The starting design was a 92-residue minibinder against a putative pre-16S rRNA nuclease from Bacteroidota.

Target: MARILAIDYGTKRVGVAVTDPLGMIAGALATVETPRIFDFLNEYLKVNDCNRLVIGYPLTLRNEPAEVTREIDRFIERFASLYPYIEVIKYDERFTSKLAFDTILASGIGRRKRRDKAVIDRISATIILQNYLESISV

Starting binder: MSERERRVMEAALRAFPLIFRYLLKNRELVRRYYGVFPDIDDDDLDEIILTSGVVTFIQLFQKHGFSEELLRELKREFARQLREYLEARRRQ

Predicted starting complex, target first:
């Protein structure tokens, strides 16, 4: 009985989502500057029991350069060394829910004070986590 | 749009504001439920609640194979209701 974390890793910002303690319902949690992501994770994991980290992995959706993939691979390597008890799961971003994403953007959430990029990152992480939860539901 | 789809849309539009009203009145439960850090203010928490709710709601309907026409209508109505909620909240 443990939470599942999800992230949408970016070069500047990381969107973070998490489940409840029973691993059932995805919710947005934070947007964190990329250099601070391990500080955030260390603080969160001190008091919140997590057994899995789902990370969005850019395979073919945007035909992204190998350099972006290498940054994500370096993050995964470091995370696994720090938290060997947490399983890291690469999630194929091709199945992200465009409709939910478009709905939130059309609503105007986060437009005040240039917060819409942070909201976008949290949306992406939440969608990744919800899709993962659905994929393991039998 | 089929009769089943019309009933689903009507039910969703009635349920959406009630669910968000409940969660937004119970922010401390949401904070504890997800382990949200205490320095996240209520405005940011409200955005988190609303974002998470829209993702969950829309994906539930997509999972059950409703037509693209229905999904576009839901998108429009959820976005409209959310804008109206956010505007009303600023007046308080």
């Amino acid at each position: 009985m443990a939470r599942i974390l999800a992230i949408d890793y970016g070069t500047k910002r990381v969107g973070v989502a998490v489940t409840d303690p029973l691993g059932m319902i995805a919710g947005a949690l934070a947007t964190v500057e990329t250099p601070r992501i391990f500080d955030f994770l260390n603080e969160y994991l001190k008091v919140n029991d997590c057994n899995r980290l789902v990370i969005g992995y850019p395979l073919t959706l945007r035909n992204e350069p190998a350099e972006v993939t290498r940054e994500i691979d370096r993050f995964i390597e470091r995370f696994a060394s720090l938290y060997p008890y947490i399983e890291v799961i690469k999630y194929d971003e091709r199945f992200t829910s465009k409709l939910a994403f478009d709905t939130i953007l059309a609503s105007g959430i986060g437009r005040r004070k240039r917060r819409d990029k942070a909201v976008i990152d949290r949306i992406s992480a939440t969608i990744i986590l919800q899709n993962y939860l659905e994929s393991i539901s039998v | 749009m089929s009769e089943r789809e019309r009933r689903v849309m009507e039910a969703a539009l009635r349920a959406f504001p009630l669910i968000f009203r409940y969660l937004l009145k119970n922010r401390e439960l949401v904070r504890r439920y997800y382990g949200v850090f205490p320095d996240i203010d209520d405005d940011d928490l409200d955005e988190i609640i609303l974002t998470s709710g829209v993702v969950t709601f829309i994906q539930l309907f997509q999972k059950h194979g409703f037509s693209e026409e229905l999904l576009r209508e839901l998108k429009r109505e959820f976005a409209r209701q959310l804008r109206e909620y956010l505007e009303a909240r600023r007046r308080q």

The binder's third helix lay across the target from A28 to N131, and its fourth flanked target residues L99 to I109. The second helix and the following loop reached the target's V18 strand and Y44 helix. All structures and binding effects here came from computation rather than experiment. Each mutant was compared with the template, the best design so far. Substituted residues are the binder's, and their contact partners are the target's.

## Mutant 1

I48L and S52D changed residues that touched target A28, the serine through a backbone hydrogen bond, while L82A shortened a leucine against S107 and I109. Predicted binding was reduced, with no reliable pose. Aspartate may have put a charge where it could not be solvated, though the smaller side chain at 82 was also suspect.

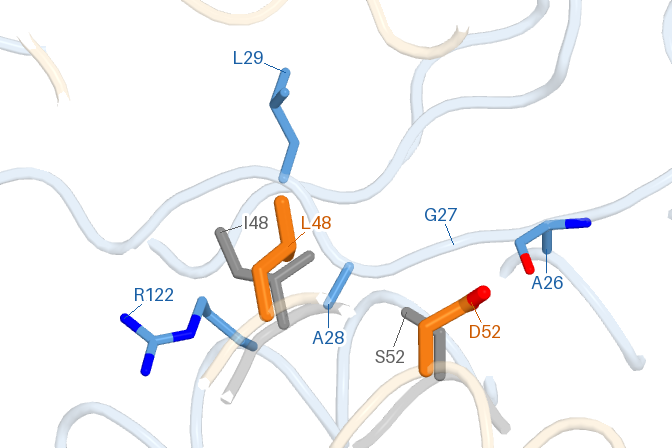
I48L and S52D near target A26 to L29, with old side chains gray, new ones orange and target residues blue. The close-ups each come from a single predicted structure, whose polar contacts are dashed; the text follows the consensus of the predictions, so the two can differ.

## Mutant 2

V55G and I58S replaced side chains resting on target T126/I127 and L99/A100, alongside L50I and L86I near I109. Predicted binding was sharply reduced, and the complex could not be modelled confidently. Stripping hydrophobic bulk probably hurt, and glycine also tends to destabilize helices.

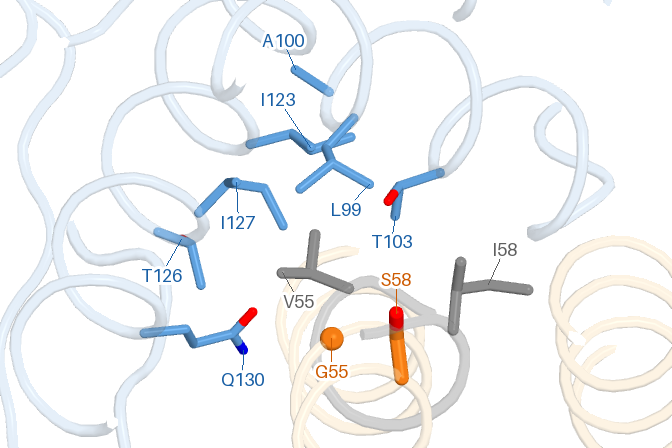
V55G and I58S near target L99, A100, T126 and I127.

## Mutant 3

E47L removed a glutamate that lay against target I109 and paired with R122, and A79S added a hydroxyl beside A106. The result was a large reduction in predicted binding, without a dependable pose. Leucine cannot balance the arginine's charge, a plausible cause.

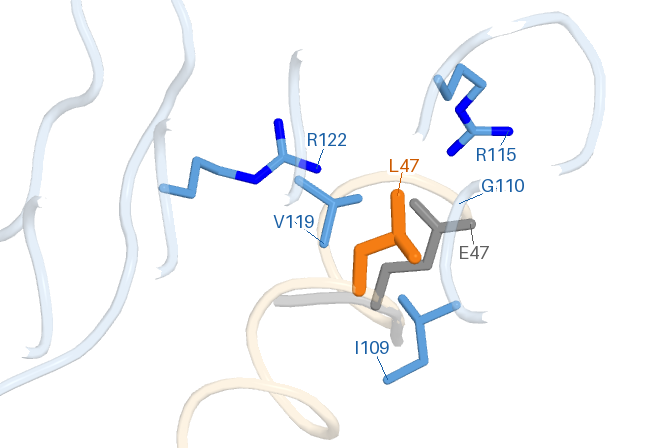
E47L on the template's pose, near target I109 and R122.

## Mutant 4

Y34F altered the ring lying on target V18, T19, A26 and G27. D44N neutralized the partner of R115, and Q59S shortened a residue reaching S97, I127, Q130 and N131. Predicted binding was essentially unchanged. F34 occupied much the same site, N44 lost the salt bridge and S59 retained only Q130. The tyrosine hydroxyl and that salt bridge seemed dispensable, though a new hydrogen bond from binder K63 to target S137 may have compensated.

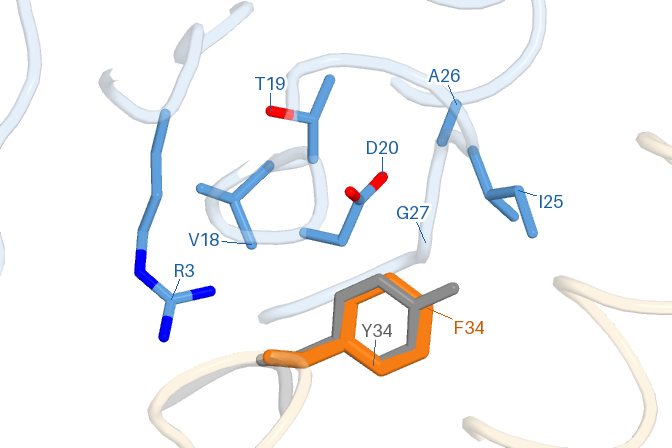
Y34F near target V18, T19, I25 and G27.

## Mutant 5

Y34N took the ring off target V18 and T19, E47I removed the charge facing R122, and L86W enlarged a contact with I109. Predicted binding was reduced, and no pose was convincing. Lost aromatic packing, the lost salt bridge or tryptophan's bulk could each have been responsible.

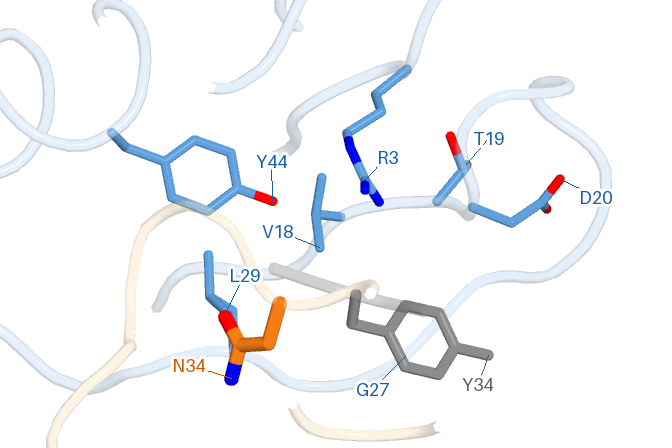
Y34N on the template's pose, near target V18, T19 and G27.

## Mutant 6

L50F enlarged a residue that only grazed target I109, and T51I replaced a threonine against I104 and I123. Together they improved predicted binding and entered the template. F50 rested on I109, while I51 kept its partners and added A28. Both probably filled this hydrophobic surface better.

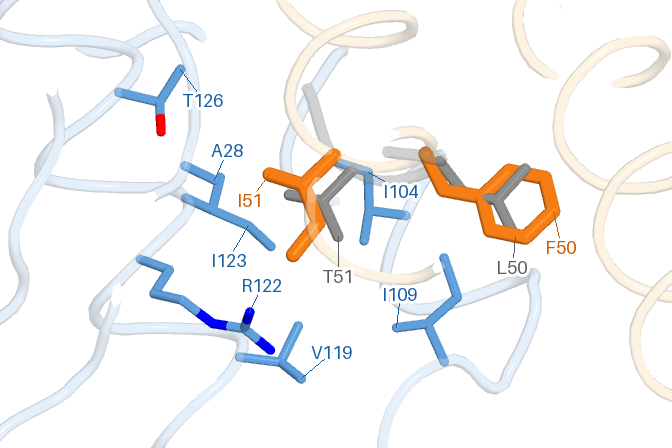
T51I and L50F near target A28, I104, I109 and I123.

## Mutant 7

Q59V and Q62E changed the hydrogen-bond partners of target N131 and S97, while K75V shortened a lysine spanning L99, D102 and T103. Predicted binding stayed about level, so the template stood. V59 lay against Q130 and N131, E62 only brushed S97 and L99, and V75 retained just T103. New contacts from binder F50 and T56 may have offset the losses.

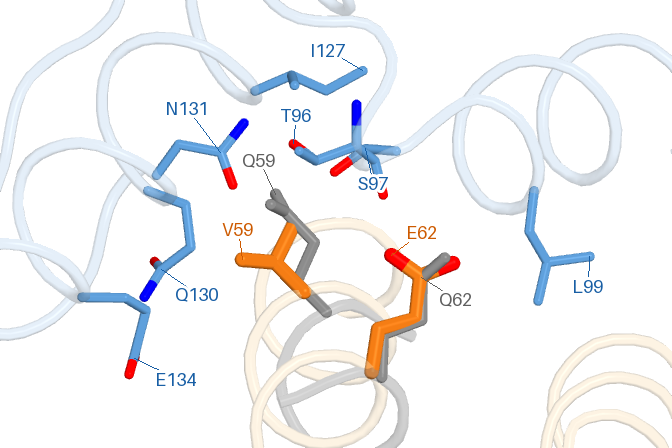
Q59V and Q62E near target S97, Q130 and N131.

## Mutant 8

K63G, L71M and L82A changed residues touching target E134, L99 and S107, respectively. Predicted binding was greatly reduced, leaving no trustworthy pose. L82A had now appeared in both this setback and mutant 1, although a helical glycine was another likely liability.

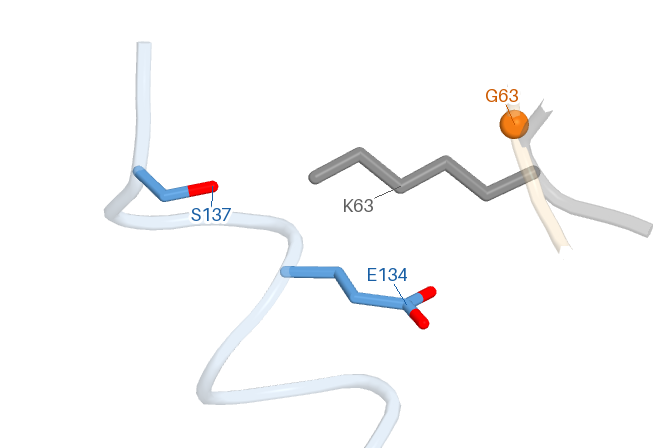
K63G on the template's pose, near target E134 and S137.

## Mutant 9

F37K replaced the ring against target F40, E43 and Y44. It came with D44S opposite R115, L82M beside S107, and R83K at a hydrogen bond to the A106 backbone. Predicted binding was reduced. K37 formed a salt bridge with E43 and M82 reached I109, but S44 and K83 made no lasting contact. The new ion pair apparently could not repay the lost packing and polar contacts.

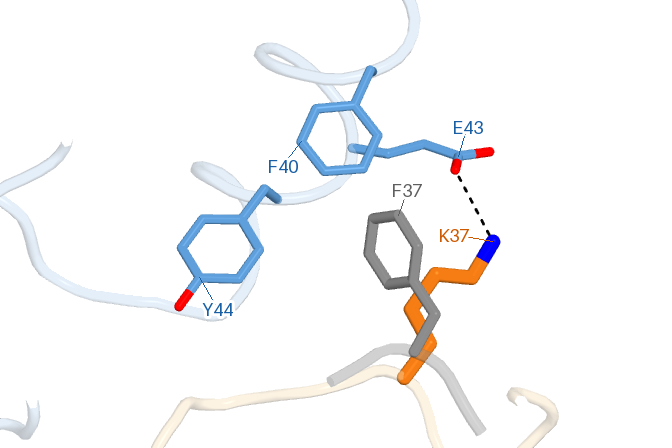
F37K near target F40, E43 and Y44.

## Mutant 10

R32E reversed the charge of a residue whose backbone bonded to target R3, and Y34F returned beside V18. F37S removed the ring on F40 and Y44, and R83E replaced the arginine bonded to A106. A steep reduction in predicted binding followed, with no credible pose. As in mutant 9, changes at 37 and 83 were plausible causes.

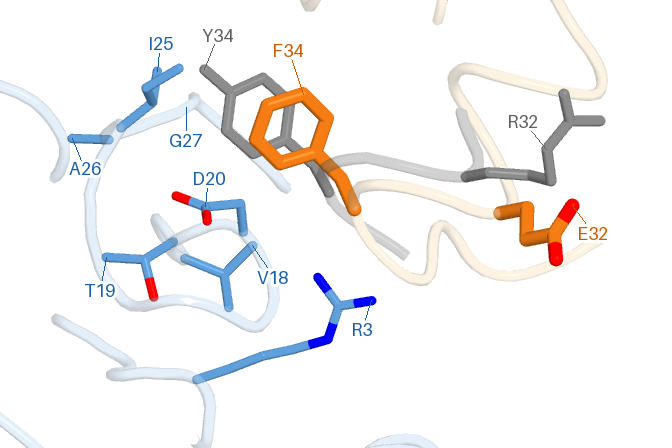
Y34F and R32E near target R3, V18 and T19.

## Mutant 11

Y34F by target V18 and Q59V by Q130 and N131 were combined with I48M at A28 and F20V, which had no steady partner. Predicted binding improved, and all four were carried forward. M48 covered G27 as well as A28, F34 added I25, and V59 lay against Q130 and N131. Broader packing on the target's strand may have helped, but no substitution was isolated.

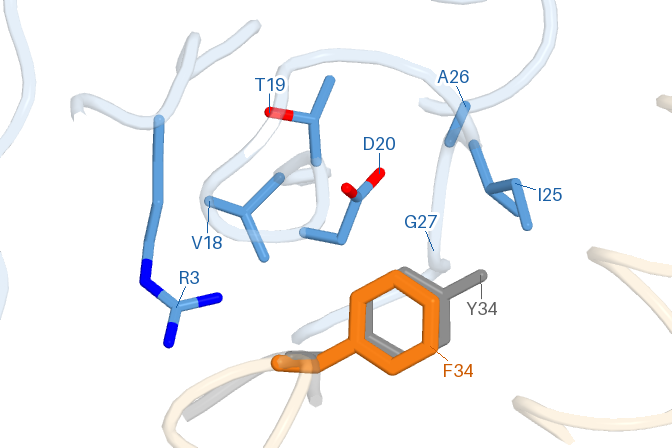
Y34F near target V18, T19, I25, A26 and G27.

## Mutant 12

S52T added a methyl to a serine now bonded to the target's A26 backbone. T56S trimmed a residue skimming I25 and Q130, and Q62E charged the partner of S97. With improved predicted binding, this became the template. T52 touched G27 and bonded to the A28 backbone, E62 held S97 more closely, and S56 remained marginal. Threonine perhaps added packing while preserving a useful hydroxyl.

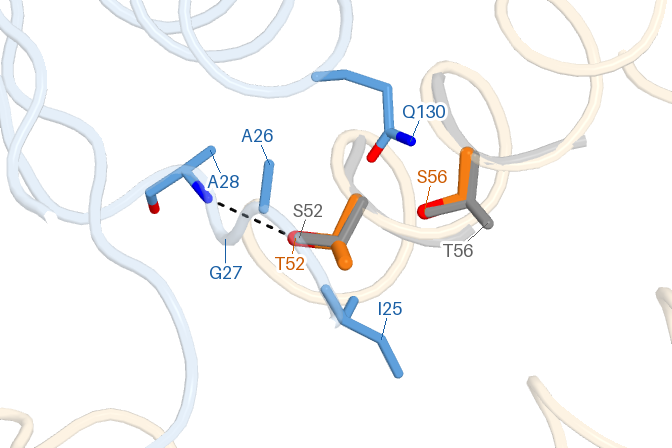
S52T and T56S near target I25 to A28 and Q130.

## Mutant 13

P17S and E68R changed residues without steady target contacts, and R32E revisited the backbone link to target R3. Predicted binding was improved, and the template took all three. E32 kept that link, while binder T52 lost its bond to A28. The contacts did not explain the gain, though removing a helical proline might have steadied the binder.

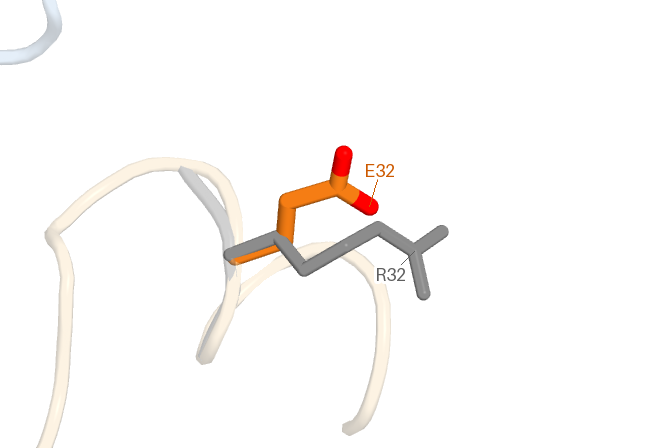
R32E, with no target residue close enough to be drawn.

## Mutant 14

F50R and L86Q put polar side chains where hydrophobic ones had covered target I109 and, for L86, G108. This reduced predicted binding markedly. R50 still reached I109, but Q86 only grazed S107. The loop probably needed a nonpolar cover, and nearby target arginines may have disfavored another positive charge.

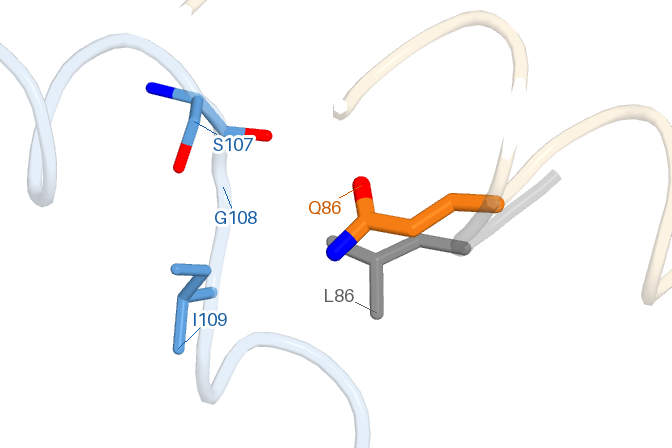
L86Q near target S107, G108 and I109.

## Mutant 15

F34E and F37L removed the rings on the target's V18 and F40 patches. D43N neutralized the partner of R112, and L82Y enlarged the residue on S107. Predicted binding suffered a large reduction. E34 retained only its backbone bond to Y44, L37 lost Y44, and N43 disengaged, while Y82 shifted to G108 and I109. Glutamate was presumably a poor match for the largely nonpolar strand surface.

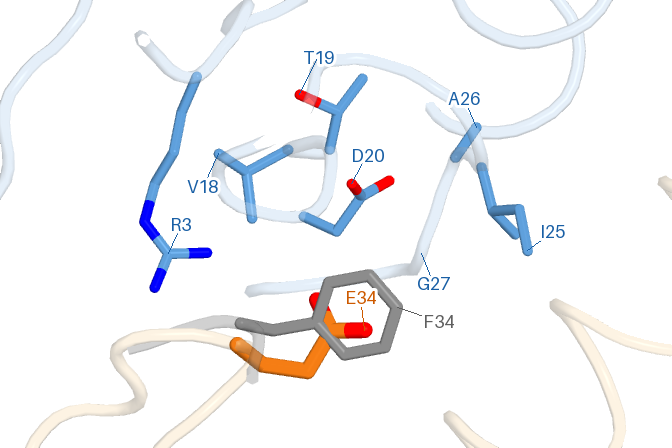
F34E near target V18, T19, I25 and G27.

## Mutant 16

K75V again shortened the lysine across target L99, D102 and T103, this time with D41S, barely within reach of K113, and Y85H, which lacked a steady partner. Predicted binding was reduced. V75 kept only T103, and binder I51, V54 and A79 lost contacts along the same target helix. Since mutant 7 had tolerated K75V, the accompanying substitutions or the changed template probably mattered.

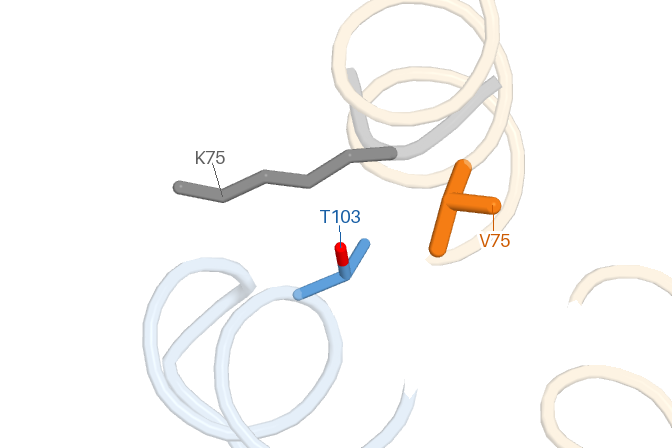
K75V near target T103, with the old binder laid onto the new pose.

## Mutant 17

M48Y and T52L enlarged residues against target A26 to A28, and R83Q replaced the arginine bonded to A106. Predicted binding was heavily reduced, and the pose became uncertain. The strand may have had no room for this bulk, and leucine could not replace threonine's hydrogen bond.

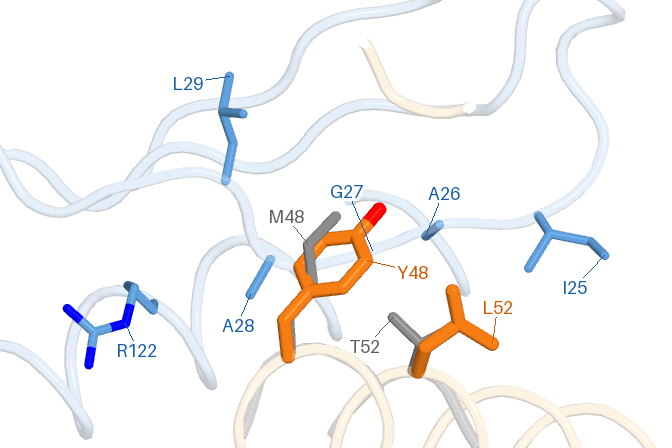
M48Y and T52L near target A26, G27 and A28.

## Mutant 18

D44Y replaced the partner of target R115, F78N changed a ring hardly touching T103, and L86M altered the contact with G108 and I109. The reduction in predicted binding was large. Y44 bonded to R122 and the L29 backbone, N78 stayed marginal, and M86 kept only I109. These contacts explained little; losing F78 may have weakened the binder's own core.

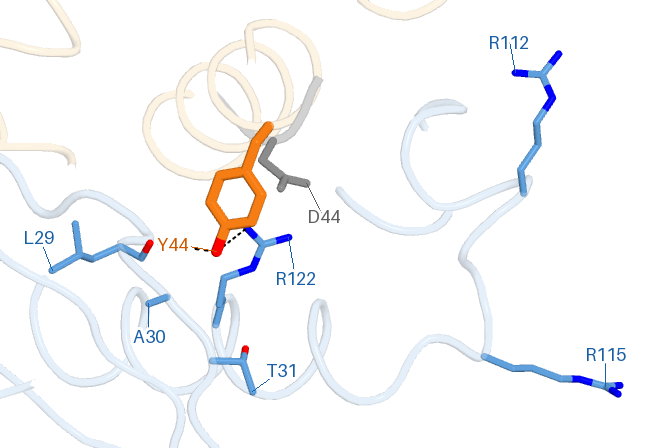
D44Y near target L29, R115 and R122.

## What the predictions favored

Mutant 13 was the best design, with a confidently modelled interface and predicted binding greatly improved over the start. It carried P17S, F20V, R32E, Y34F, I48M, L50F, T51I, S52T, T56S, Q59V, Q62E and E68R.

Final binder: MSERERRVMEAALRAFSLIVRYLLKNRELVREYFGVFPDIDDDDLDEMIFITGVVSFIVLFEKHGFSRELLRELKREFARQLREYLEARRRQ

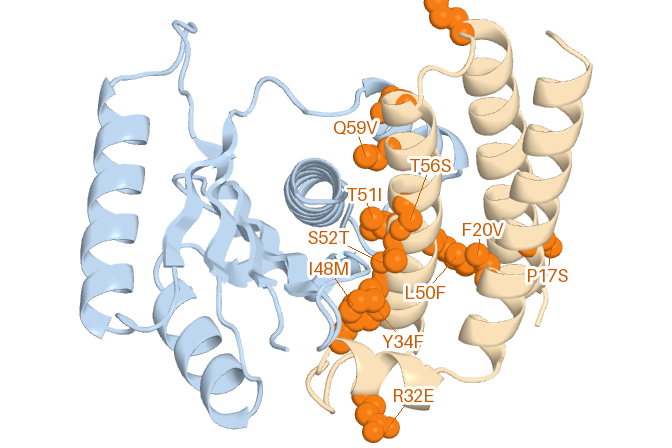
The final complex, with the target pale blue, the binder pale orange and side chains differing from the start as orange spheres.

The predictions favored a hydrophobic third helix, with binder F50, I51, V54, V55 and I58 covering target L99, T103, I104, I109, I123 and I127. They also favored aromatic rings at binder 34 and 37, and flexible M48 with a small hydroxyl side chain at 52 against the target's strand. Around this core, the best design kept E47 paired with target R122, R83 bonded to the A106 backbone, and leucines at 82 and 86. Positions 32, 59 and 62 were more accommodating, as was the charge at 44.

Because substitutions always came in groups, individual assignments remained inferences. The predictions argued against helical glycines, polar replacements in the hydrophobic patches, bulky residues at 48 and 52, and giving up the rings at 34 and 37 or the charge at 47.